The starting design is an antibody Fv directed at general stress protein CsbD from the Bacteroidota/Chlorobiota group. All structures and binding effects described here are inferred by computation, not observed.

Target sequence: MVMATEKMNEDWRRIRDQIKDIWDDADFDNKQMKRARGNFTKIVGLIHDKTEEPIEEIRRKMSAIL

Starting design: VH: EVQLQQSGAELVRPGASVKLSCTASGFIFNEYLIHWVKQRPEQGLEWIGRISIYSGYIRYAPKFQDKATITADTSSNTAYLQLSSLTSEDTAVYYCTRHDHNEPRYFDYWGQGTTLTVSS VL: DIQMTQTTSSLSASLGDRVTISCRASQDISSWLNWYQQKPDGTVKLLIYYANRLHSGVPSRFSGSGSGTDYSLTISNLEQEDIATYFCQQGKSLPRTFGGGTKVEIK

Numbering runs sequentially along each chain, and binder residues are marked heavy or light. In CDR-H2, heavy Tyr54, Ser55 and Tyr57 lie against a target helix around Thr41 to Leu46. Heavy His101 and Asn102, in CDR-H3, hold the target's backbone at Ile55 and Glu56. Heavy Arg50, Arg59 and Arg105 and light Arg96 form salt bridges with an acidic patch made of target Asp49 and Glu52.

## Mutant 1: heavy 101

Could heavy His101→Met cost the binder some of its grip on the target? No, the predicted grip tightens greatly.

The histidine packs on target Ile55 and shares a backbone hydrogen bond with it. Methionine keeps both, and adds packing and a backbone hydrogen bond with target His48. Its flexible, nonpolar side chain probably fits better between the two, outweighing the contacts lost from heavy Leu33 to target His48 and from heavy Tyr54 to target Arg59. This becomes the running best.

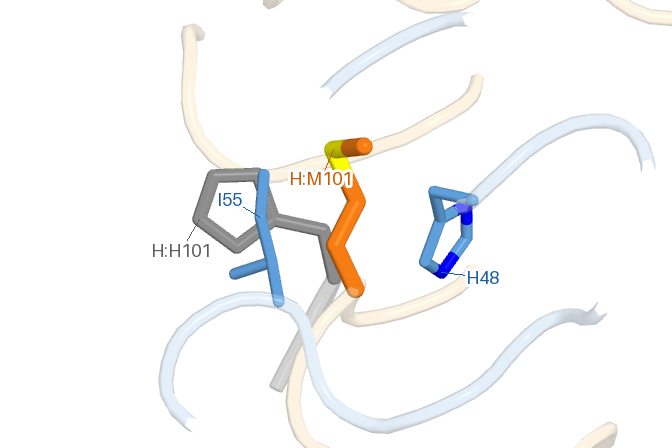
Heavy His101→Met beside target His48 and Ile55, with the old side chain gray, the new one orange and target residues blue. The close-ups each come from a single predicted structure, whose polar contacts are dashed; the discussion ignores those that don't recur across predictions.

## Mutant 2: heavy 57, 99 and 103

True or false: with heavy Tyr57→Trp/His99→Glu/Glu103→Leu, the binder is predicted to bind less well than the running best. False; it is predicted to bind better.

Tryptophan keeps the tyrosine's contacts with target Lys42, Gly45 and Leu46, and its larger ring also reaches Gln32. Heavy Glu99 sits near the like charge of target Glu52, while heavy 103 makes no lasting contact either way. Heavy Tyr54 regains its hydrogen bond to target Arg59, and heavy Pro104 now packs on target Pro54. The broader ring may help, but no edit is tested alone. All three are carried forward.

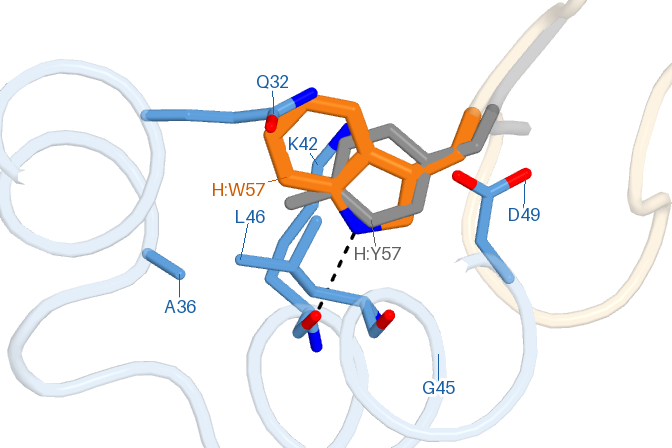
Heavy Tyr57→Trp with target Gln32, Lys42, Gly45 and Leu46.

## Mutant 3: heavy 50, 54 and 56

What is the predicted effect of heavy Arg50→Lys/Tyr54→Ala/Gly56→Leu on binding? Negative.

Lysine keeps the salt bridge to target Asp49 but loses the one to Glu52. Heavy Tyr54 covers target Thr41, Val44, Gly45, Ile55 and Arg59, whereas alanine only grazes Thr41. The leucine finds no partner. Lost packing and lost charge pairing could both contribute, and the edits are dropped.

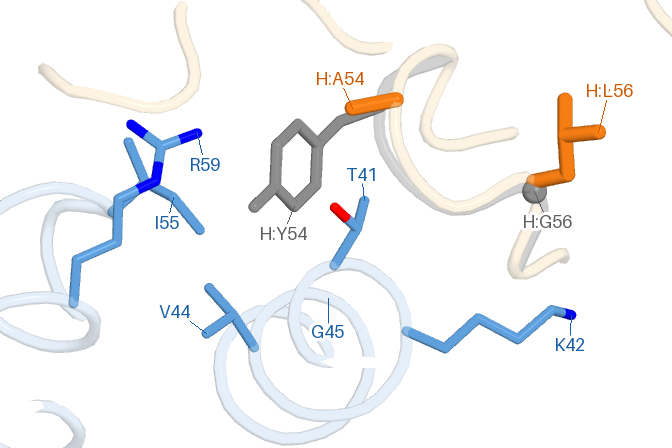
Heavy Tyr54→Ala/Gly56→Leu near target Thr41, Lys42, Val44 and Ile55.

## Mutant 4: light 91

Would one anticipate the light Gly91→Ala variant to bind less well than the running best? No, comparable binding is predicted.

Glycine and alanine alike only brush target Glu52, so this CDR-L3 position seems to have room for a methyl group but little use for it. The running best is unchanged.

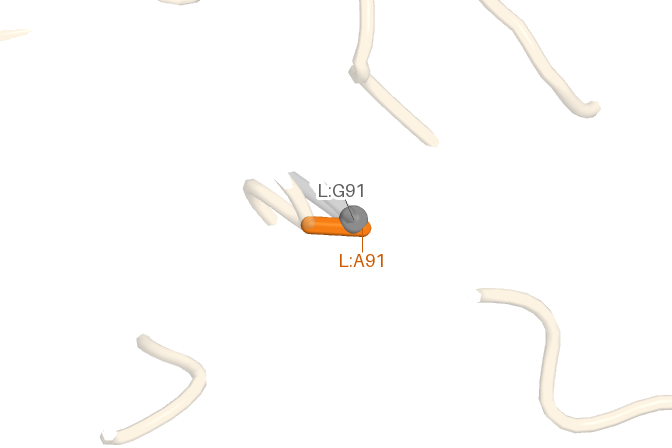
Light Gly91→Ala, with no target residue close enough to be drawn.

## Mutant 5: heavy 54

Could heavy Tyr54→Asp weaken the hold on the target? Yes, the predicted hold loosens sharply.

No reliable bound arrangement emerges. Aspartate might look like a partner for target Arg59, but it is short and charged, and probably cannot replace a ring lying over target Val44 and Ile55. Tyrosine stays.

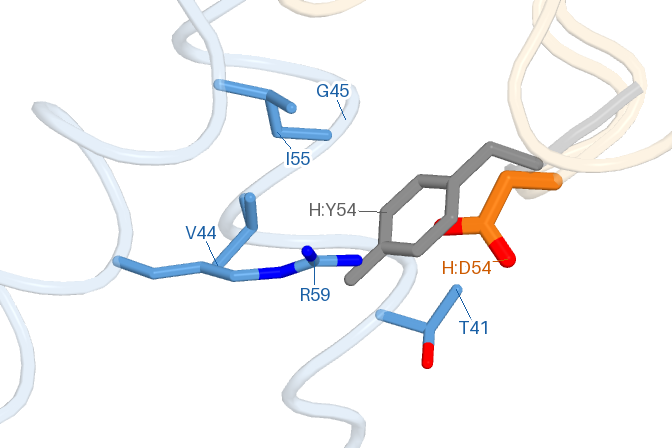
Heavy Tyr54→Asp laid onto the earlier pose, near target Val44, Ile55 and Arg59.

## Mutant 6: heavy 54, 55 and 104

True or false: heavy Tyr54→Phe/Ser55→Thr/Pro104→Lys lowers predicted binding relative to the running best. True, and by a wide margin.

The complex cannot be modelled with confidence. Phenylalanine lacks the hydroxyl for bonding to target Arg59, threonine adds a branch where serine fits against target Thr41 and Gly45, and lysine replaces a proline resting on target Glu52 and Pro54. Any of these could be responsible, and none is kept.

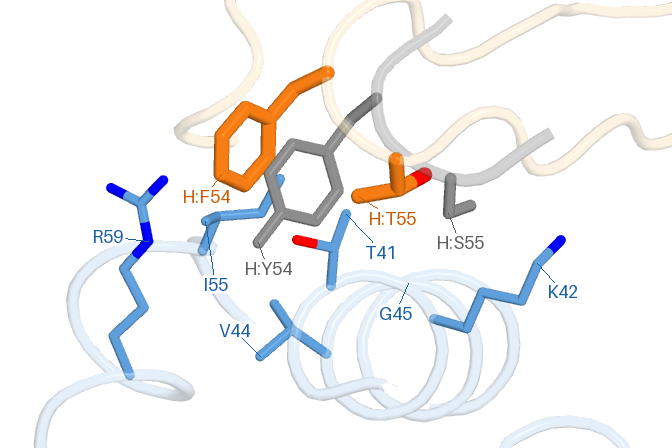
Heavy Tyr54→Phe/Ser55→Thr with target Thr41, Lys42, Gly45 and Arg59.

## Mutant 7: heavy 50, 54, 101 and 105

How is heavy Arg50→Lys/Tyr54→Asp/Met101→Val/Arg105→Pro expected to affect binding? Negatively, and strongly so.

The binder finds no convincing placement. Heavy Tyr54→Asp is damaging alone and may be explanation enough. Valine also has less reach than the methionine spanning target His48 and Ile55, and proline cannot form a salt bridge with target Glu52. The running best stands.

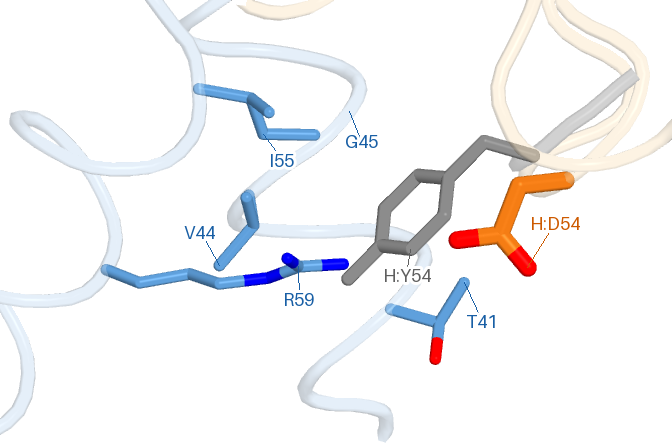
Heavy Tyr54→Asp laid onto the earlier pose, beside target Thr41, Val44 and Ile55.

## Mutant 8: heavy 104

Should the heavy Pro104→Ile variant bind less well than the running best? No, the prediction is about the same.

Proline packs on target Glu52 and Pro54, isoleucine on Glu53 and Pro54. Heavy Arg105 trades its salt bridge with target Glu52 for a hydrogen bond to that residue's backbone, and heavy Leu33 touches target His48 again. These exchanges appear to balance, and the edit is not adopted.

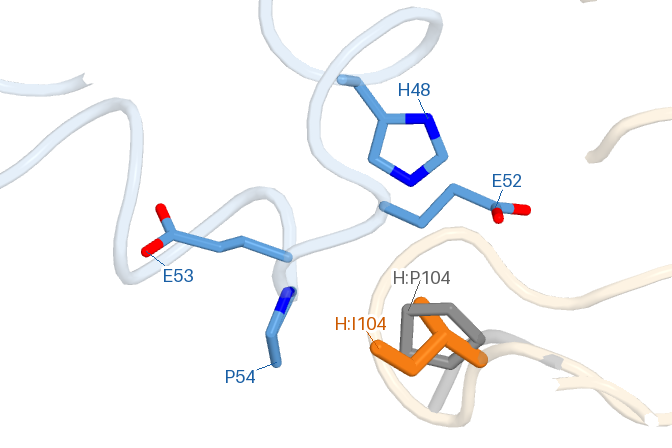
Heavy Pro104→Ile beside target Glu52, Glu53 and Pro54.

## Mutant 9: heavy 55, 56 and 105, light 96

Could heavy Ser55→Pro/heavy Gly56→Asp/heavy Arg105→Val/light Arg96→Lys cost the binder some grip? Yes, it is predicted to lose a great deal.

Its position on the target becomes uncertain. Both replaced arginines pair with target Glu52, and valine has no charge to offer. Proline and aspartate may also distort the turn where heavy Ser55 makes a backbone hydrogen bond with target Lys42. The causes cannot be separated, and the set is discarded.

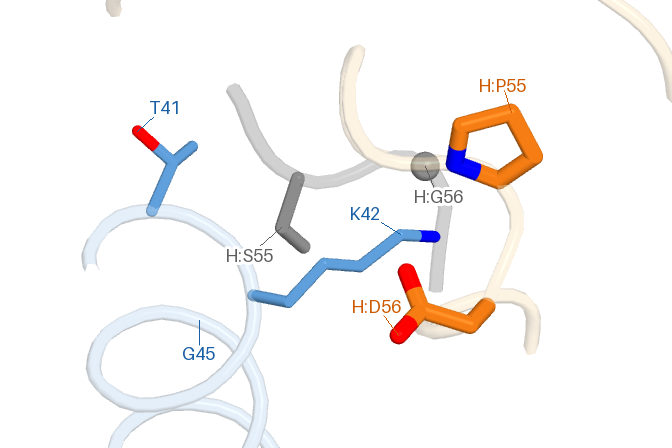
Heavy Ser55→Pro/Gly56→Asp laid onto the earlier pose, near target Thr41, Lys42 and Gly45.

## Mutant 10: heavy 50, 54, 57 and 105

True or false: with heavy Arg50→Asn/Tyr54→Phe/Trp57→Gly/Arg105→Glu, expected binding falls below that of the running best. True, it falls far below.

No dependable complex is obtained. Glycine removes the ring covering the target helix, and phenylalanine lacks the tyrosine's hydroxyl. Two positive charges facing the target's acidic patch become neutral and negative, which plausibly turns attraction into repulsion. None of the edits is retained.

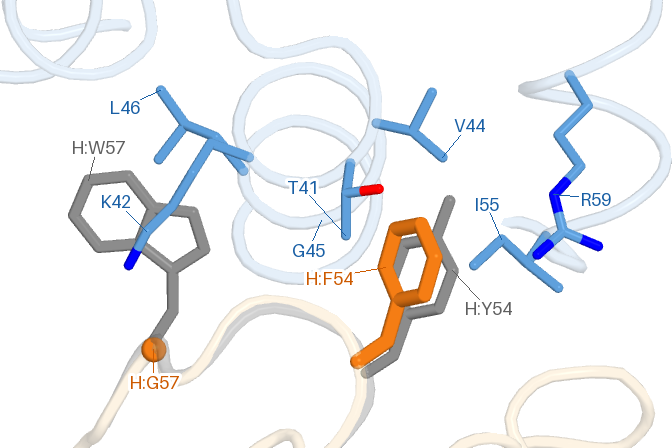
Heavy Tyr54→Phe/Trp57→Gly laid onto the earlier pose, with target Lys42, Gly45, Leu46 and Arg59.

## Mutant 11: heavy 105

What does heavy Arg105→Lys do to predicted binding? Nothing appreciable.

Lysine preserves the packing and salt bridge with target Glu52, giving up the hydrogen bond to the backbone of target Thr51. A long, positive side chain seems sufficient here. Arginine remains in the running best.

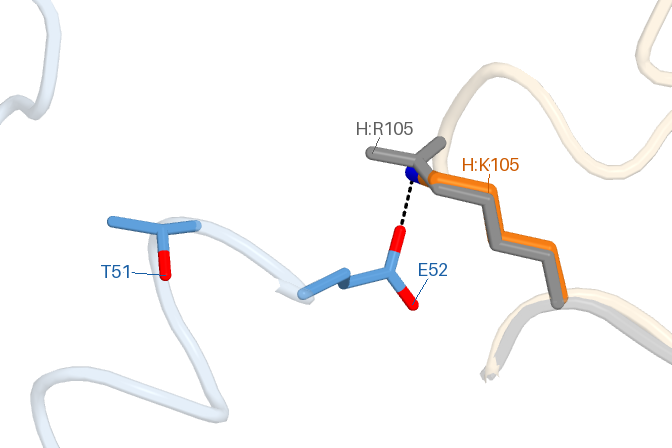
Heavy Arg105→Lys with target Thr51 and Glu52.

## Mutant 12: heavy 30 and 99 to 101

Would one anticipate weaker binding from heavy Asn30→Thr/Glu99→Gln/Asp100→Pro/Met101→Asp? Yes, much weaker binding is expected.

The model settles on no trustworthy pose. Heavy Asn30 and Asp100 have no stable target contacts to lose, and glutamine removes a like charge near target Glu52. Likelier culprits are aspartate in the methionine's place against target Ile55, or proline reshaping CDR-H3. The running best is kept.

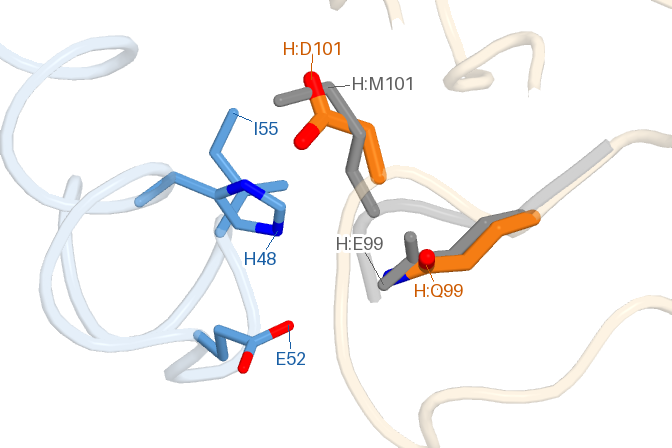
Heavy Met101→Asp/Glu99→Gln laid onto the earlier pose, near target His48, Glu52 and Ile55.

## Mutant 13: heavy 29, 104 and 107, light 91

Could heavy Phe29→Asn/heavy Pro104→Met/heavy Phe107→Leu/light Gly91→Ala loosen the binder's grip? No, the computed grip tightens.

The edited residues' own contacts do not explain this. Heavy 29 and 107 stay clear of the target, methionine gives up the proline's packing, and light Ala91, neutral alone, still just skims target Glu52. However, heavy Glu31 now packs on target Ile55 and forms a salt bridge with target Arg59, while heavy Tyr54 and Ser55 shed some packing. An indirect adjustment of the loops may be responsible. All four edits enter the running best.

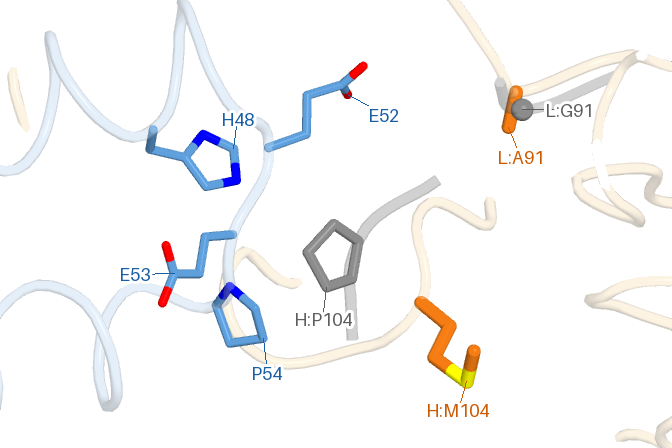
Heavy Pro104→Met/light Gly91→Ala with target His48, Glu52, Glu53 and Pro54.

## Mutant 14: heavy 50, 54 and 102, light 94

True or false: heavy Arg50→Lys/heavy Tyr54→Arg/heavy Asn102→Leu/light Leu94→Phe is modelled to bind less well than the running best. True, far less well.

No clear binding mode is found. Arginine at heavy 54 would bring a positive charge near target Arg59, and leucine's side chain cannot hydrogen-bond to the backbone of target Ile55 and Glu56 as asparagine can. The other edits alter residues near target Glu52. Their separate shares are unknown, and all are dropped.

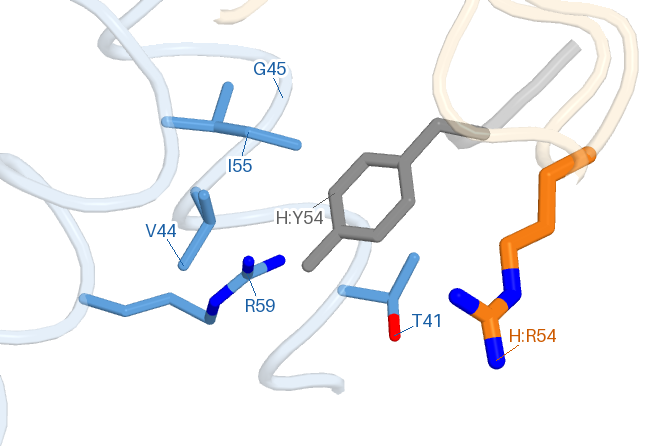
Heavy Tyr54→Arg laid onto the earlier pose, near target Val44, Ile55 and Arg59.

## Mutant 15: light 96

What is the computed effect of light Arg96→Phe on binding? Negative, and markedly so.

The salt bridge with target Glu52 disappears, and phenylalanine makes no lasting contact in its place. The binder shifts, also separating heavy Arg105 from its salt bridge with Glu52 and heavy Ser55 from target Thr41. Light Arg96 thus appears to anchor the wider interface, and it stays.

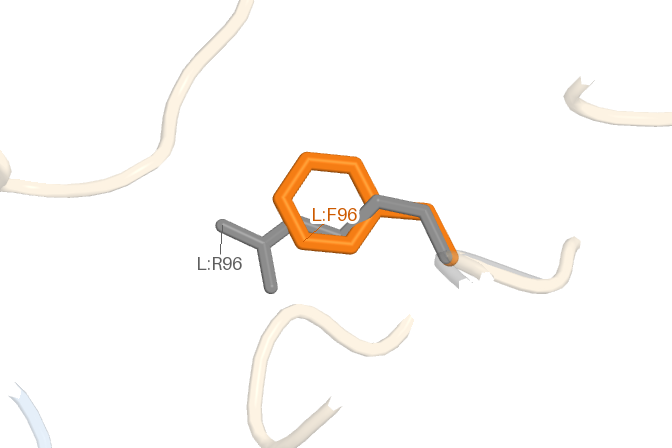
Light Arg96→Phe, with the old binder laid onto the new pose and no target residue close enough to be drawn.

## Mutant 16: heavy 55

Is the heavy Ser55→His variant expected to bind less well than the running best? Yes, weaker binding is predicted.

Histidine extends the packing from target Thr41 to Gly45 and Ile55, but loses the backbone hydrogen bond with Lys42. Meanwhile heavy Tyr54 loses its hold on target Val44, Ile55 and Arg59. The bulkier residue probably crowds its neighbour aside, and a regained bond from heavy Met101 to target His48 does not compensate. Serine is retained.

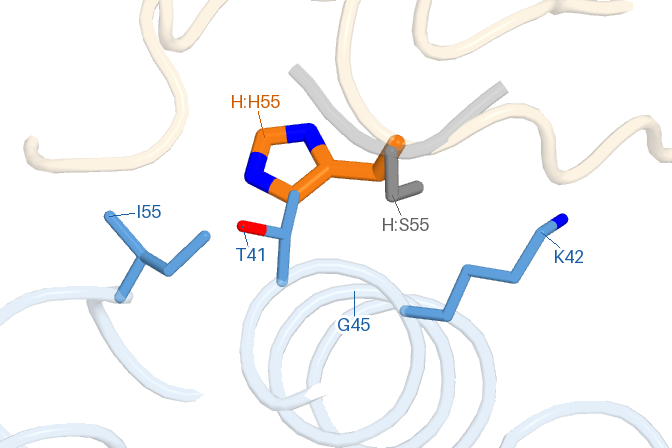
Heavy Ser55→His with target Thr41, Lys42, Gly45 and Ile55.

## Mutant 17: heavy 57 and 101, light 30

Could heavy Trp57→Tyr/heavy Met101→Asp/light Ser30→Arg cost the binder its hold? Yes, the predicted hold weakens severely.

The docking is too uncertain to read. Tryptophan reaches target Gln32 and Arg35, but tyrosine served in earlier designs, and light Ser30 has no regular target partner. Suspicion therefore falls on aspartate at heavy 101, against target His48 and Ile55, though it is never tested alone. The edits are left behind.

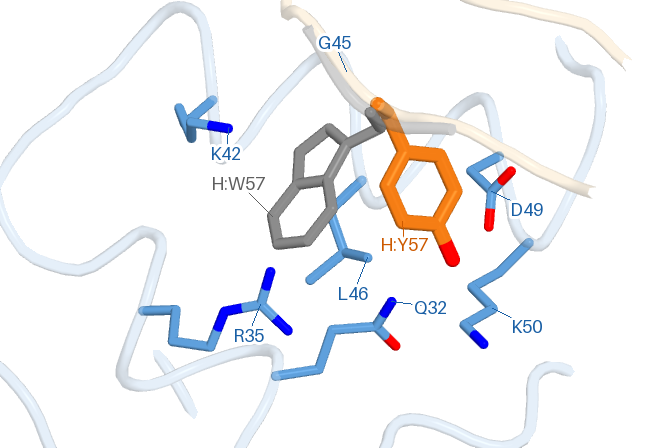
Heavy Trp57→Tyr laid onto the earlier pose, near target Gln32, Arg35, Lys42 and Leu46.

## What the target wants

The overall best is mutant 13, predicted to bind far better than the start. It carries heavy Phe29→Asn/Tyr57→Trp/His99→Glu/His101→Met/Glu103→Leu/Pro104→Met/Phe107→Leu and light Gly91→Ala.

Final design: VH: EVQLQQSGAELVRPGASVKLSCTASGFINNEYLIHWVKQRPEQGLEWIGRISIYSGWIRYAPKFQDKATITADTSSNTAYLQLSSLTSEDTAVYYCTREDMNLMRYLDYWGQGTTLTVSS VL: DIQMTQTTSSLSASLGDRVTISCRASQDISSWLNWYQQKPDGTVKLLIYYANRLHSGVPSRFSGSGSGTDYSLTISNLEQEDIATYFCQQAKSLPRTFGGGTKVEIK

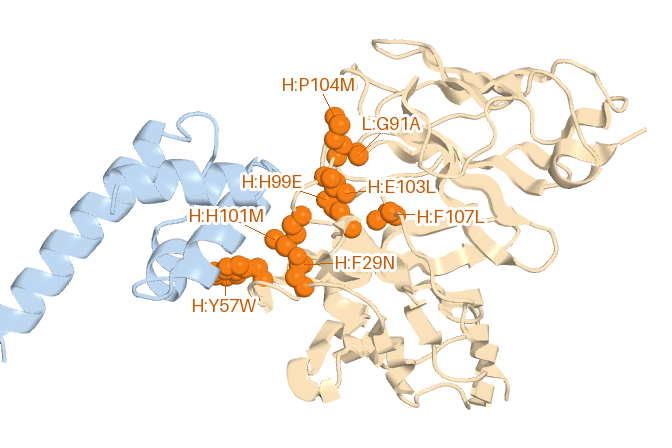
The final complex, with the target pale blue, the binder pale orange and side chains that differ from the start as orange spheres.

Along the target helix, the predictions favor tyrosine at heavy 54, a small residue such as serine at heavy 55, and an aromatic ring at heavy 57, with tryptophan in the best design. Between target His48 and Ile55 they favor nonpolar methionine at heavy 101. Nearby, heavy Asn102 bonds to the target's backbone and heavy Glu31 pairs with target Arg59, though neither is tested alone.

Opposite target Asp49 and Glu52 they favor positive charge: arginine at light 96, the retained arginines at heavy 50 and 59, and arginine or lysine at heavy 105. Heavy 104 and light 91 allow some variation. The predictions argue against aspartate at heavy 54, bulk at heavy 55 and loss of the charge at light 96, and, less directly, against an acid at heavy 101.